# A nanobody against a Burkholderiaceae transcriptional regulator

The target was a transcriptional regulator from Burkholderiaceae, possibly a single domain of it. Its site combined the N-terminal tail, an exposed helical face and neighbouring loops.

Target sequence: MNTLPQLSPFETLCLAVSLCDSQADFARRVGVSPQAVSNWIKRDRRTPVEACPFVERAVADPRVVCETLRPDYQGWAVLRRRLLRCDESPPREKGMAA

Starting nanobody: QVQLVESGGGLVQPGGSLRLSCAASGFTISHGVFGWFRQDPGKEREFVAALIPMIDLTAYADSVKGRFTISRDNAKNTLYLQMNNPKPEDTAVYYCARAGSRFRDFSAEDVAYWGQGTQVTVSS

In silico complex, binder last:
């Protein structure tokens, strides 16, 4: 029987990145800059709440969902619908160009 | 070109040790989900061990826990499987693997890249 241990929210983010071809590929799939992803991993050590639905969609892995990325947030049913019902990209930090 | 090349297989006595290597090219092993699988003749490939290098997370098949250790050397871009106290039932062709984007339960079906394999034989 081959099971992963239960992942922390940060480890879940790192799994999501690791399932993509590169950190740059992950950023591209999520719709954010590579710098934003670097900040999540190195500085914040967590995924921004507003980005989680896009990460979940981009990776499509049952271990990588909004609830595992940010278990401290409770409004996912509403937030997913609001953020994903159009062709909107995730919120972007200013100064993330290039 | 993405490539995985195993080495270090051979004959080993029960209770001894053997270290398999997997040299990667075309990508860095500091990123991704990697593993070792093995295959008995006439059977499907079986999961042995996995590593997520970004967080140093490892997982092992129950049959090898406590005896085998997966590790890596980022500078050499190489993945390892240390096989301690091997048993005759560990005899197999061992494959290095990298998961694709749908790697769910370390299933062989979701492996994106395989090495050529290296034979390990545990004598009785």
């Amino acid at each position: 029987m081959n099971t992963l241990p239960q992942l922390s929210p940060f480890e879940t983010l790192c799994l999501a990145v690791s399932l993509c071809d590169s950190q740059a590929d992950f950023a591209r799939r999520v719709g954010v800059s590579p710098q934003a992803v670097s900040n999540w991993i190195k500085r914040d050590r967590r995924t921004p709440v507003e980005a989680c639905p896009f990460v979940e969609r981009a990776v499509a892995d049952p271990r990588v969902v909004c609830e595992t990325l940010r278990p401290d947030y409770q409004g996912w049913a509403v937030l997913r619908r609001r953020l994903l019902r159009c062709d909107e990209s995730p919120p972007r930090e200013k100064g993330m160009a290039a | 070109q993405v490539q995985l090349v195993e080495s270090g297989g051979g004959l080993v006595q029960p209770g001894g040790s053997l270290r398999l290597s997997c040299a990667a090219s075309g990508f860095t092993i500091s990123h991704g989900v990697f593993g070792w699988f093995r295959q008995d003749p006439g059977k499907e490939r079986e999961f042995v061990a996995a590593l997520i290098p970004m967080i140093d997370l490892t997982a092992y098949a129950d049959s090898v826990k406590g005896r085998f250790t997966i590790s890596r050397d980022n500078a050499k871009n190489t993945l390892y499987l240390q096989m301690n106290n091997p048993k005759p039932e560990d005899t197999a062709v061992y494959y290095c693997a990298r998961a694709g984007s749908r790697f769910r339960d370390f299933s062989a079906e979701d492996v994106a890249y395989w090495g050529q394999g290296t034979q390990v034989t545990v004598s009785s």

Every structure and outcome here was computed, and none was measured at the bench. Numbering runs sequentially along each chain, without an antibody scheme. Residues belong to the nanobody unless marked as the target's.

At the outset, CDR1 lay against target Val17 to Ser22, and CDR2 against the target's tail, Glu11, Cys14 and Val17. CDR3 reached target Leu4, Asp21, Pro62 and Arg63. Each mutant was built on the running best and compared with it.

## CDR2 and CDR3 against the tail and helix

The first mutant, Ala59Val with Ser101Ile, ranked better and became the running best. In CDR3, Ser101 had only grazed the target, whereas isoleucine settled against target Leu19 and Arg29, plausibly burying more nonpolar surface. Position 59, in CDR2, stayed loosely associated with the tail, and Phe106 gained contact with target Asn2.

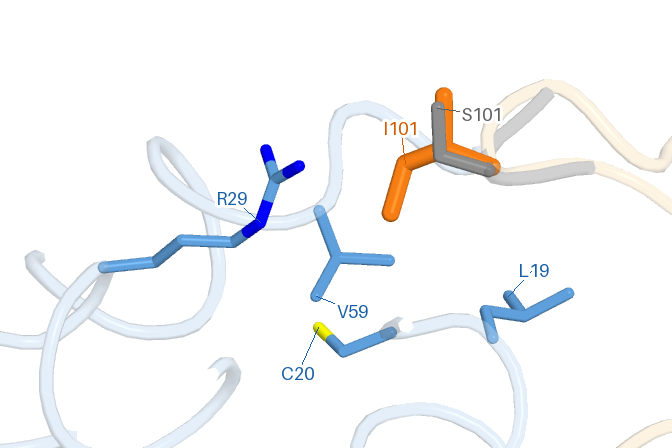
Ser101Ile near target Leu19, Arg29 and Val59, with the old side chain gray, the new one orange and target residues blue. Only one of the repeated predictions is pictured each time, with dashes for its possible hydrogen bonds; the text follows the consensus of the predictions, so the two can differ.

Ile52Phe with Met54Ile gave a far poorer predicted binder. The model could no longer place the nanobody reliably. Ile52 had rested on target Leu4, and Met54 on target Cys14 and Val17, so a rigid ring or a branched replacement for flexible methionine may have fitted badly.

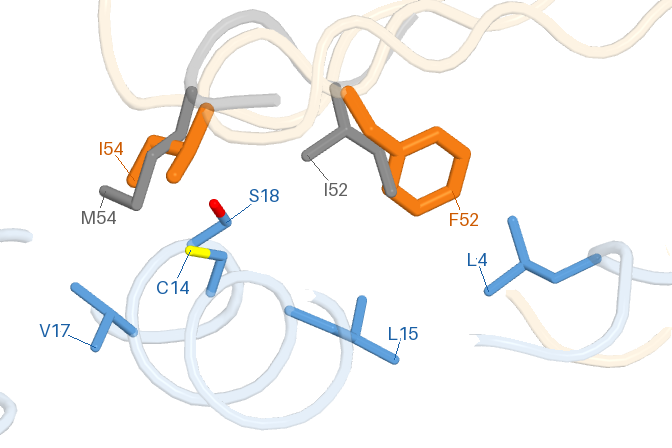
Ile52Phe and Met54Ile overlaid on the earlier pose, near target Leu4, Cys14 and Val17.

With Val33Trp and Arg98Gln, predicted affinity fell steeply. No trustworthy binding mode emerged. Val33 in CDR1 had sat against target Ser18, perhaps leaving no room for an indole, while glutamine removed a CDR3 charge near target Asp21.

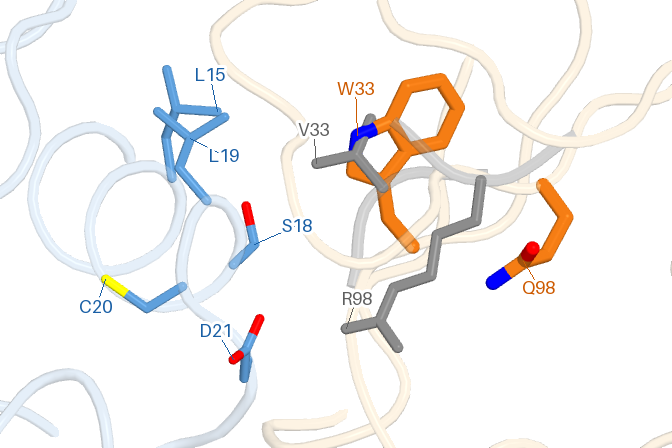
Val33Trp and Arg98Gln beside target Ser18 and Asp21.

The modelled interface improved with Ile29Val and Phe106Trp, and both were kept. Neither residue at CDR1 position 29 engaged the target consistently. Phe106 had spanned target Asn2 to Leu4, whereas tryptophan concentrated on Leu4, and Val33 gained target Leu19. A subtle reseating might explain the gain, but neither replacement could be credited alone.

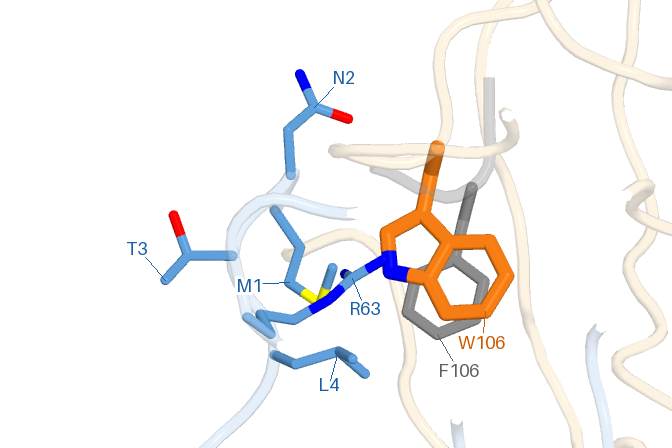
Phe106Trp beside target Asn2, Thr3 and Leu4.

Leu57Gly with Arg102Gln ranked far worse. Its placement was uncertain. Glycine removed the CDR2 side chain covering target Pro5 and may have loosened the loop, while glutamine shortened the one lying against target Ala60.

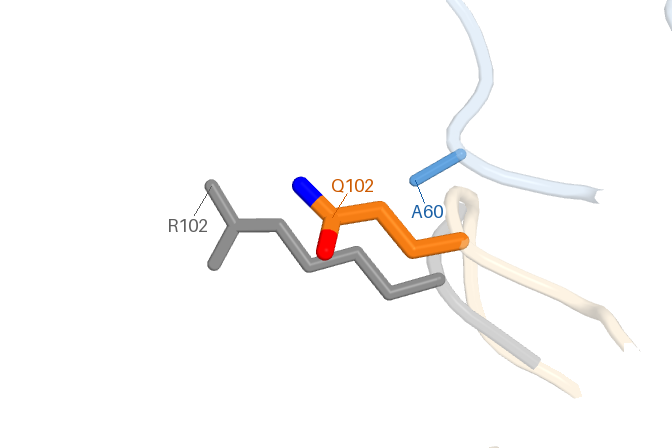
Arg102Gln superimposed on the earlier pose, next to target Ala60.

Predicted affinity also dropped sharply for Ile52Tyr with Ile55Val. No dependable complex formed in the model. Ile52, now skimming target Leu15 and Ser18, had again become aromatic, and valine offered less hydrocarbon where Ile55 had met target Glu11 and Cys14.

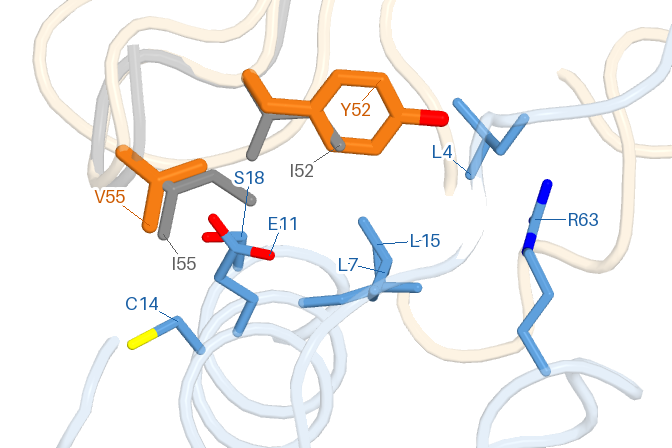
Ile52Tyr and Ile55Val on the earlier pose, near target Glu11, Cys14, Leu15 and Ser18.

## CDR1 and CDR3 around the end of the helix

His31Leu with Gly32Asn was a much poorer predicted binder. Its orientation could not be established. His31 had hydrogen-bonded to the backbone of target Val17 and Cys20, which a leucine side chain cannot do. Asparagine also added bulk where glycine had passed near target Ser18.

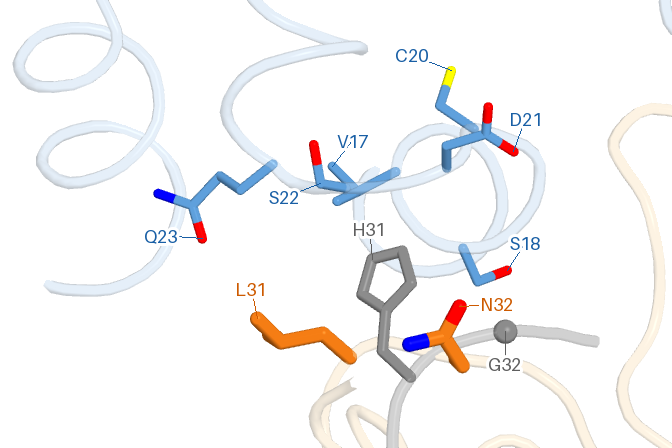
His31Leu and Gly32Asn beside target Val17, Ser18 and Cys20.

His31Ile with Ile101Val ranked worse. Ile31 lost the histidine's hydrogen bonds and only brushed the target. Val101 kept target Arg29 but lost target Val59, and its backbone hydrogen bond moved from target Ala60 to Leu19. Val33 also lost target Leu19, suggesting a generally looser fit.

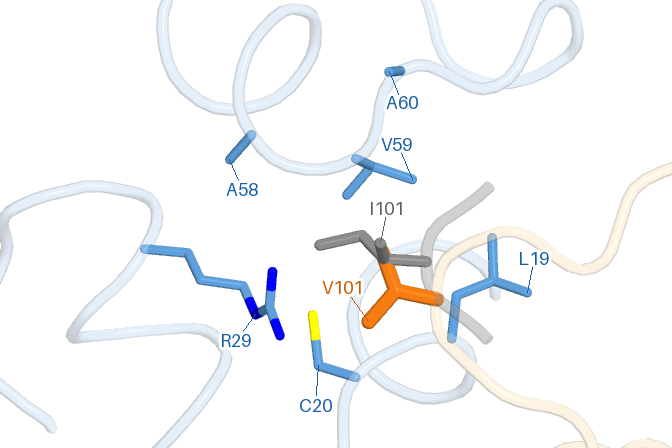
Ile101Val among target Leu19, Arg29, Val59 and Ala60.

The modelled interface deteriorated greatly with Val33Ile and Arg98Asn. No credible arrangement remained to inspect. Even an extra methylene may have crowded position 33 against target Ser18 and Leu19, although losing the arginine could equally have been responsible.

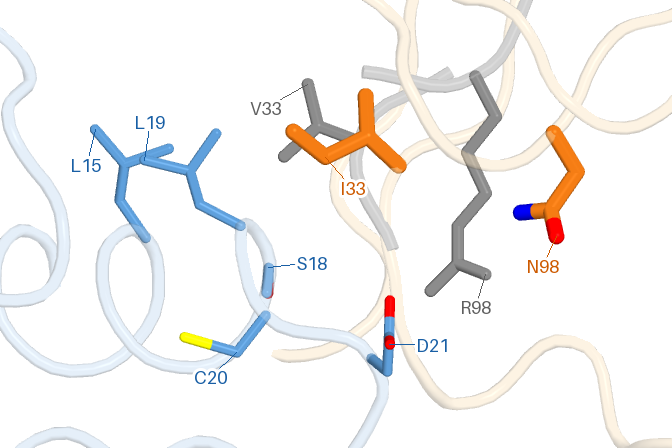
Val33Ile and Arg98Asn near target Ser18, Leu19 and Asp21.

For Ile101Tyr with Asp105Asn, predicted affinity fell a long way. Tyrosine merely skirted target Arg29 and Val59, where isoleucine had nestled, and the backbone bond to target Ala60 disappeared. The ring was probably too large. Neutralizing Asp105 also removed a faint, possibly electrostatic contact with target Arg63.

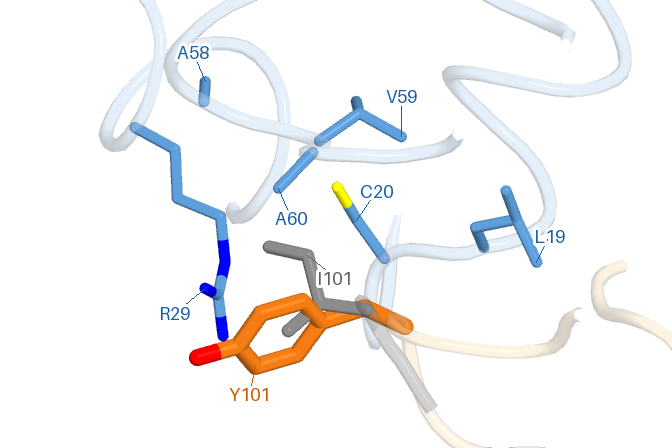
Ile101Tyr beside target Arg29, Val59 and Ala60.

His31Phe with Val59Ala made a better predicted binder, which became the running best. Phenylalanine gave up the histidine's hydrogen bonds but spread across target Val17, Ser18, Asp21 and Ser22, suggesting that a flat ring suited this surface. The restored Ala59 sat against target Leu4, more firmly than valine had, and framework Phe47 gained target Thr3. Either replacement could have contributed.

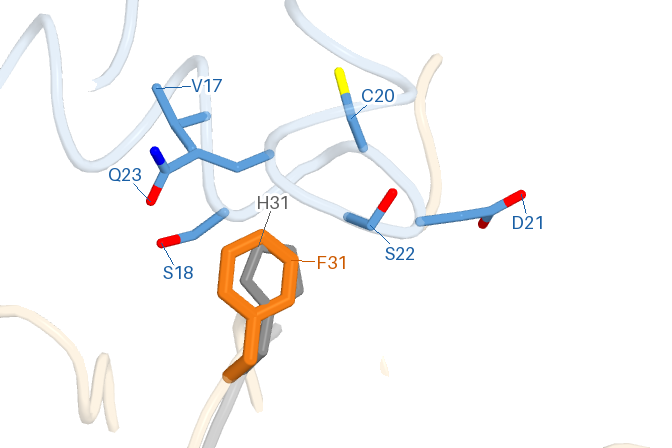
His31Phe against target Val17, Ser18, Asp21 and Ser22.

Ala50Val with Arg98Ser ranked far worse. The docking became unreliable. Valine added bulk in CDR2 near target Leu4, which alanine had lightly touched, and serine lacked the arginine's reach and charge beside target Asp21.

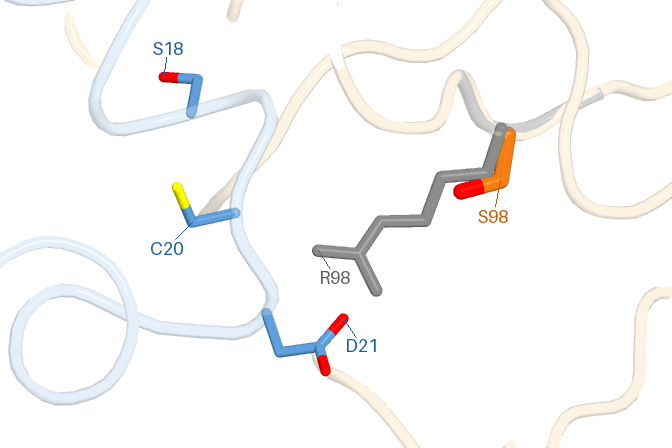
Arg98Ser overlaid on the earlier pose, near target Ser18, Cys20 and Asp21.

Phe31Tyr with Arg102Lys lowered predicted affinity markedly. Tyrosine hydrogen-bonded to the backbone of target Val17, Ser22 and Gln23 but lost the ring's contact with target Ser18 and Asp21. Lysine gave up a slight contact with target Ala60. Since Arg104 and Trp106 also gained interactions, the contacts did not readily explain so large a fall.

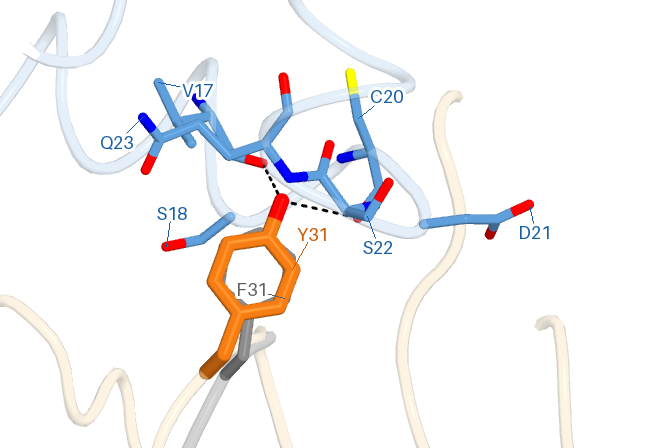
Phe31Tyr beside target Val17, Ser22 and Gln23.

## The loops flanking target Ser18 and Leu19

Gly32Val with Phe103Leu was a far poorer predicted binder. The model found no convincing fit. Valine may have crowded target Ser18 or strained CDR1, while leucine removed the ring that had bridged target Leu19 and Arg63.

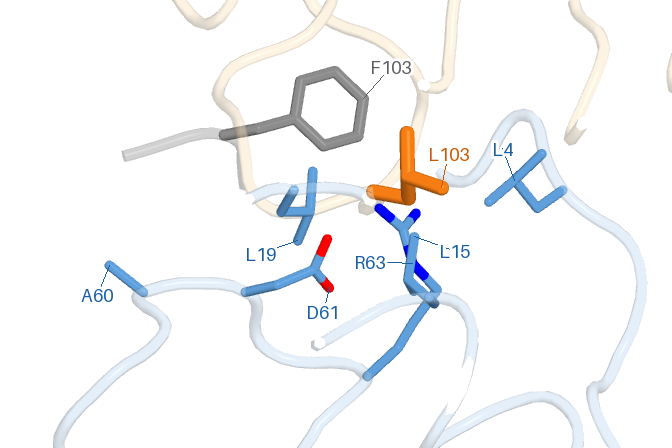
Phe103Leu placed on the earlier pose, near target Leu19 and Arg63.

Ile52Asp with Gly100Ile caused a severe deterioration of the modelled interface. The nanobody's position was left in doubt. Aspartate put a charge where isoleucine had met nonpolar target Leu4, and Ile100 added bulk to CDR3 close to target Leu19.

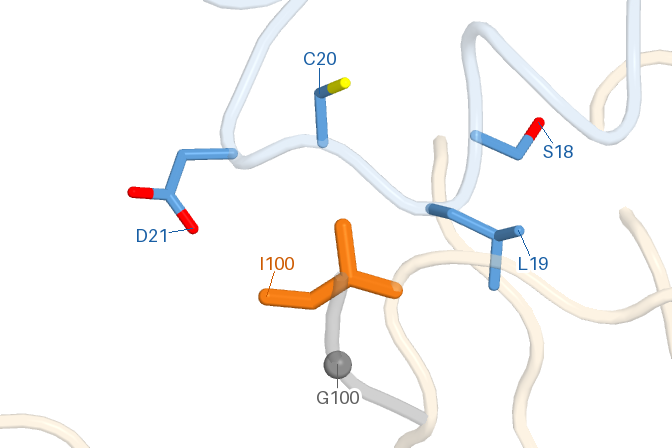
Gly100Ile superimposed on the earlier pose, near target Ser18 and Leu19.

The ranking was far worse for Arg98Ile with Phe103Pro. Again, no binding geometry could be trusted. The charge near target Asp21 and the ring between target Leu19 and Arg63 were both gone, and proline may have distorted CDR3.

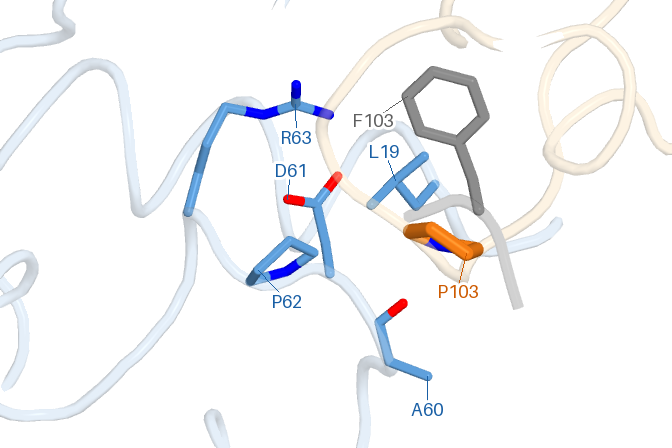
Phe103Pro on the earlier pose, beside target Leu19, Pro62 and Arg63.

With Ile52Leu and Arg98His, predicted affinity fell heavily. Leucine lay against target Leu15 and Ser18 instead of Leu4, and histidine made no lasting contact. Although Trp106 gained target Leu4, Phe47, Leu57 and Ile101 lost target Thr3, Pro5 and Val59 respectively, suggesting that the whole nanobody had shifted.

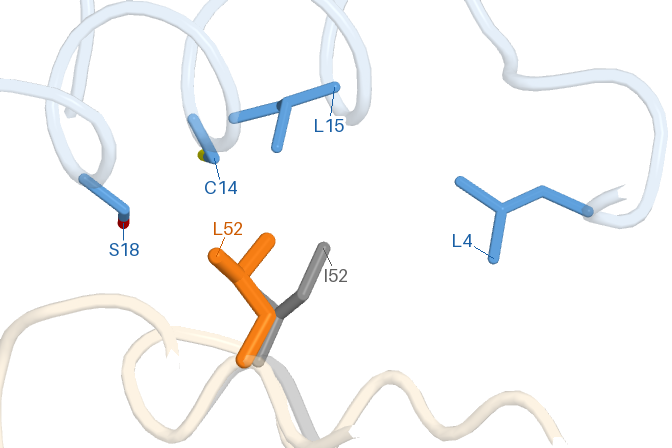
Ile52Leu among target Leu4, Leu15 and Ser18.

## The whole interface

The overall best was the His31Phe and Val59Ala mutant, which differed from the start by Ile29Val, His31Phe, Ser101Ile and Phe106Trp. It ranked far better than the starting nanobody, with moderate confidence in its predicted interface.

Final nanobody: QVQLVESGGGLVQPGGSLRLSCAASGFTVSFGVFGWFRQDPGKEREFVAALIPMIDLTAYADSVKGRFTISRDNAKNTLYLQMNNPKPEDTAVYYCARAGIRFRDWSAEDVAYWGQGTQVTVSS

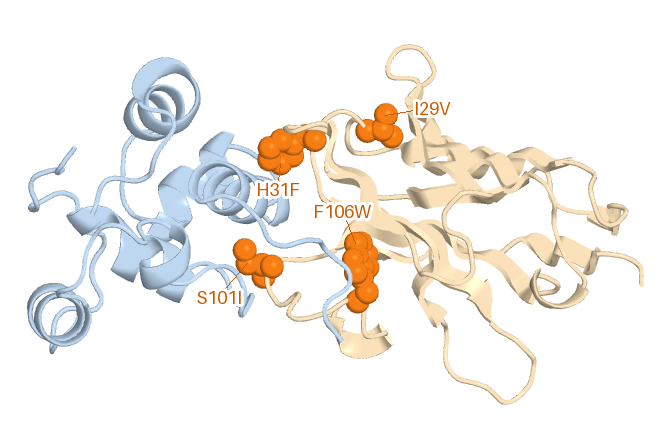
The final complex, with the target pale blue, the nanobody pale orange and side chains differing from the start as orange spheres.

The predictions favored a largely nonpolar, closely fitted surface. At the end of the helix, they favored a flat ring, Phe31, across target Val17 to Ser22, and a medium-sized aliphatic residue, Ile101, against target Cys20, Arg29 and Val59. Val33 and Phe103 flanked target Leu19, while Met54 and Ile55 covered target Cys14. The target's tail was held by hydrophobic Phe47, Ile52, Leu57 and Ala59, with hydrogen bonds from Trp106 to target Thr3 and from Asp105 to the backbone of target Met1.

Because replacements came in pairs, individual preferences remained inferences. Still, every mutant that altered Ile52 or Arg98 ranked far worse, even though the arginine's contacts were light. The predictions also favored keeping Arg102 and the ring at 103, and avoiding aliphatic residues or tyrosine at 31, a smaller or aromatic side chain at 101, and extra bulk at Gly32, Val33, Ala50 and Gly100.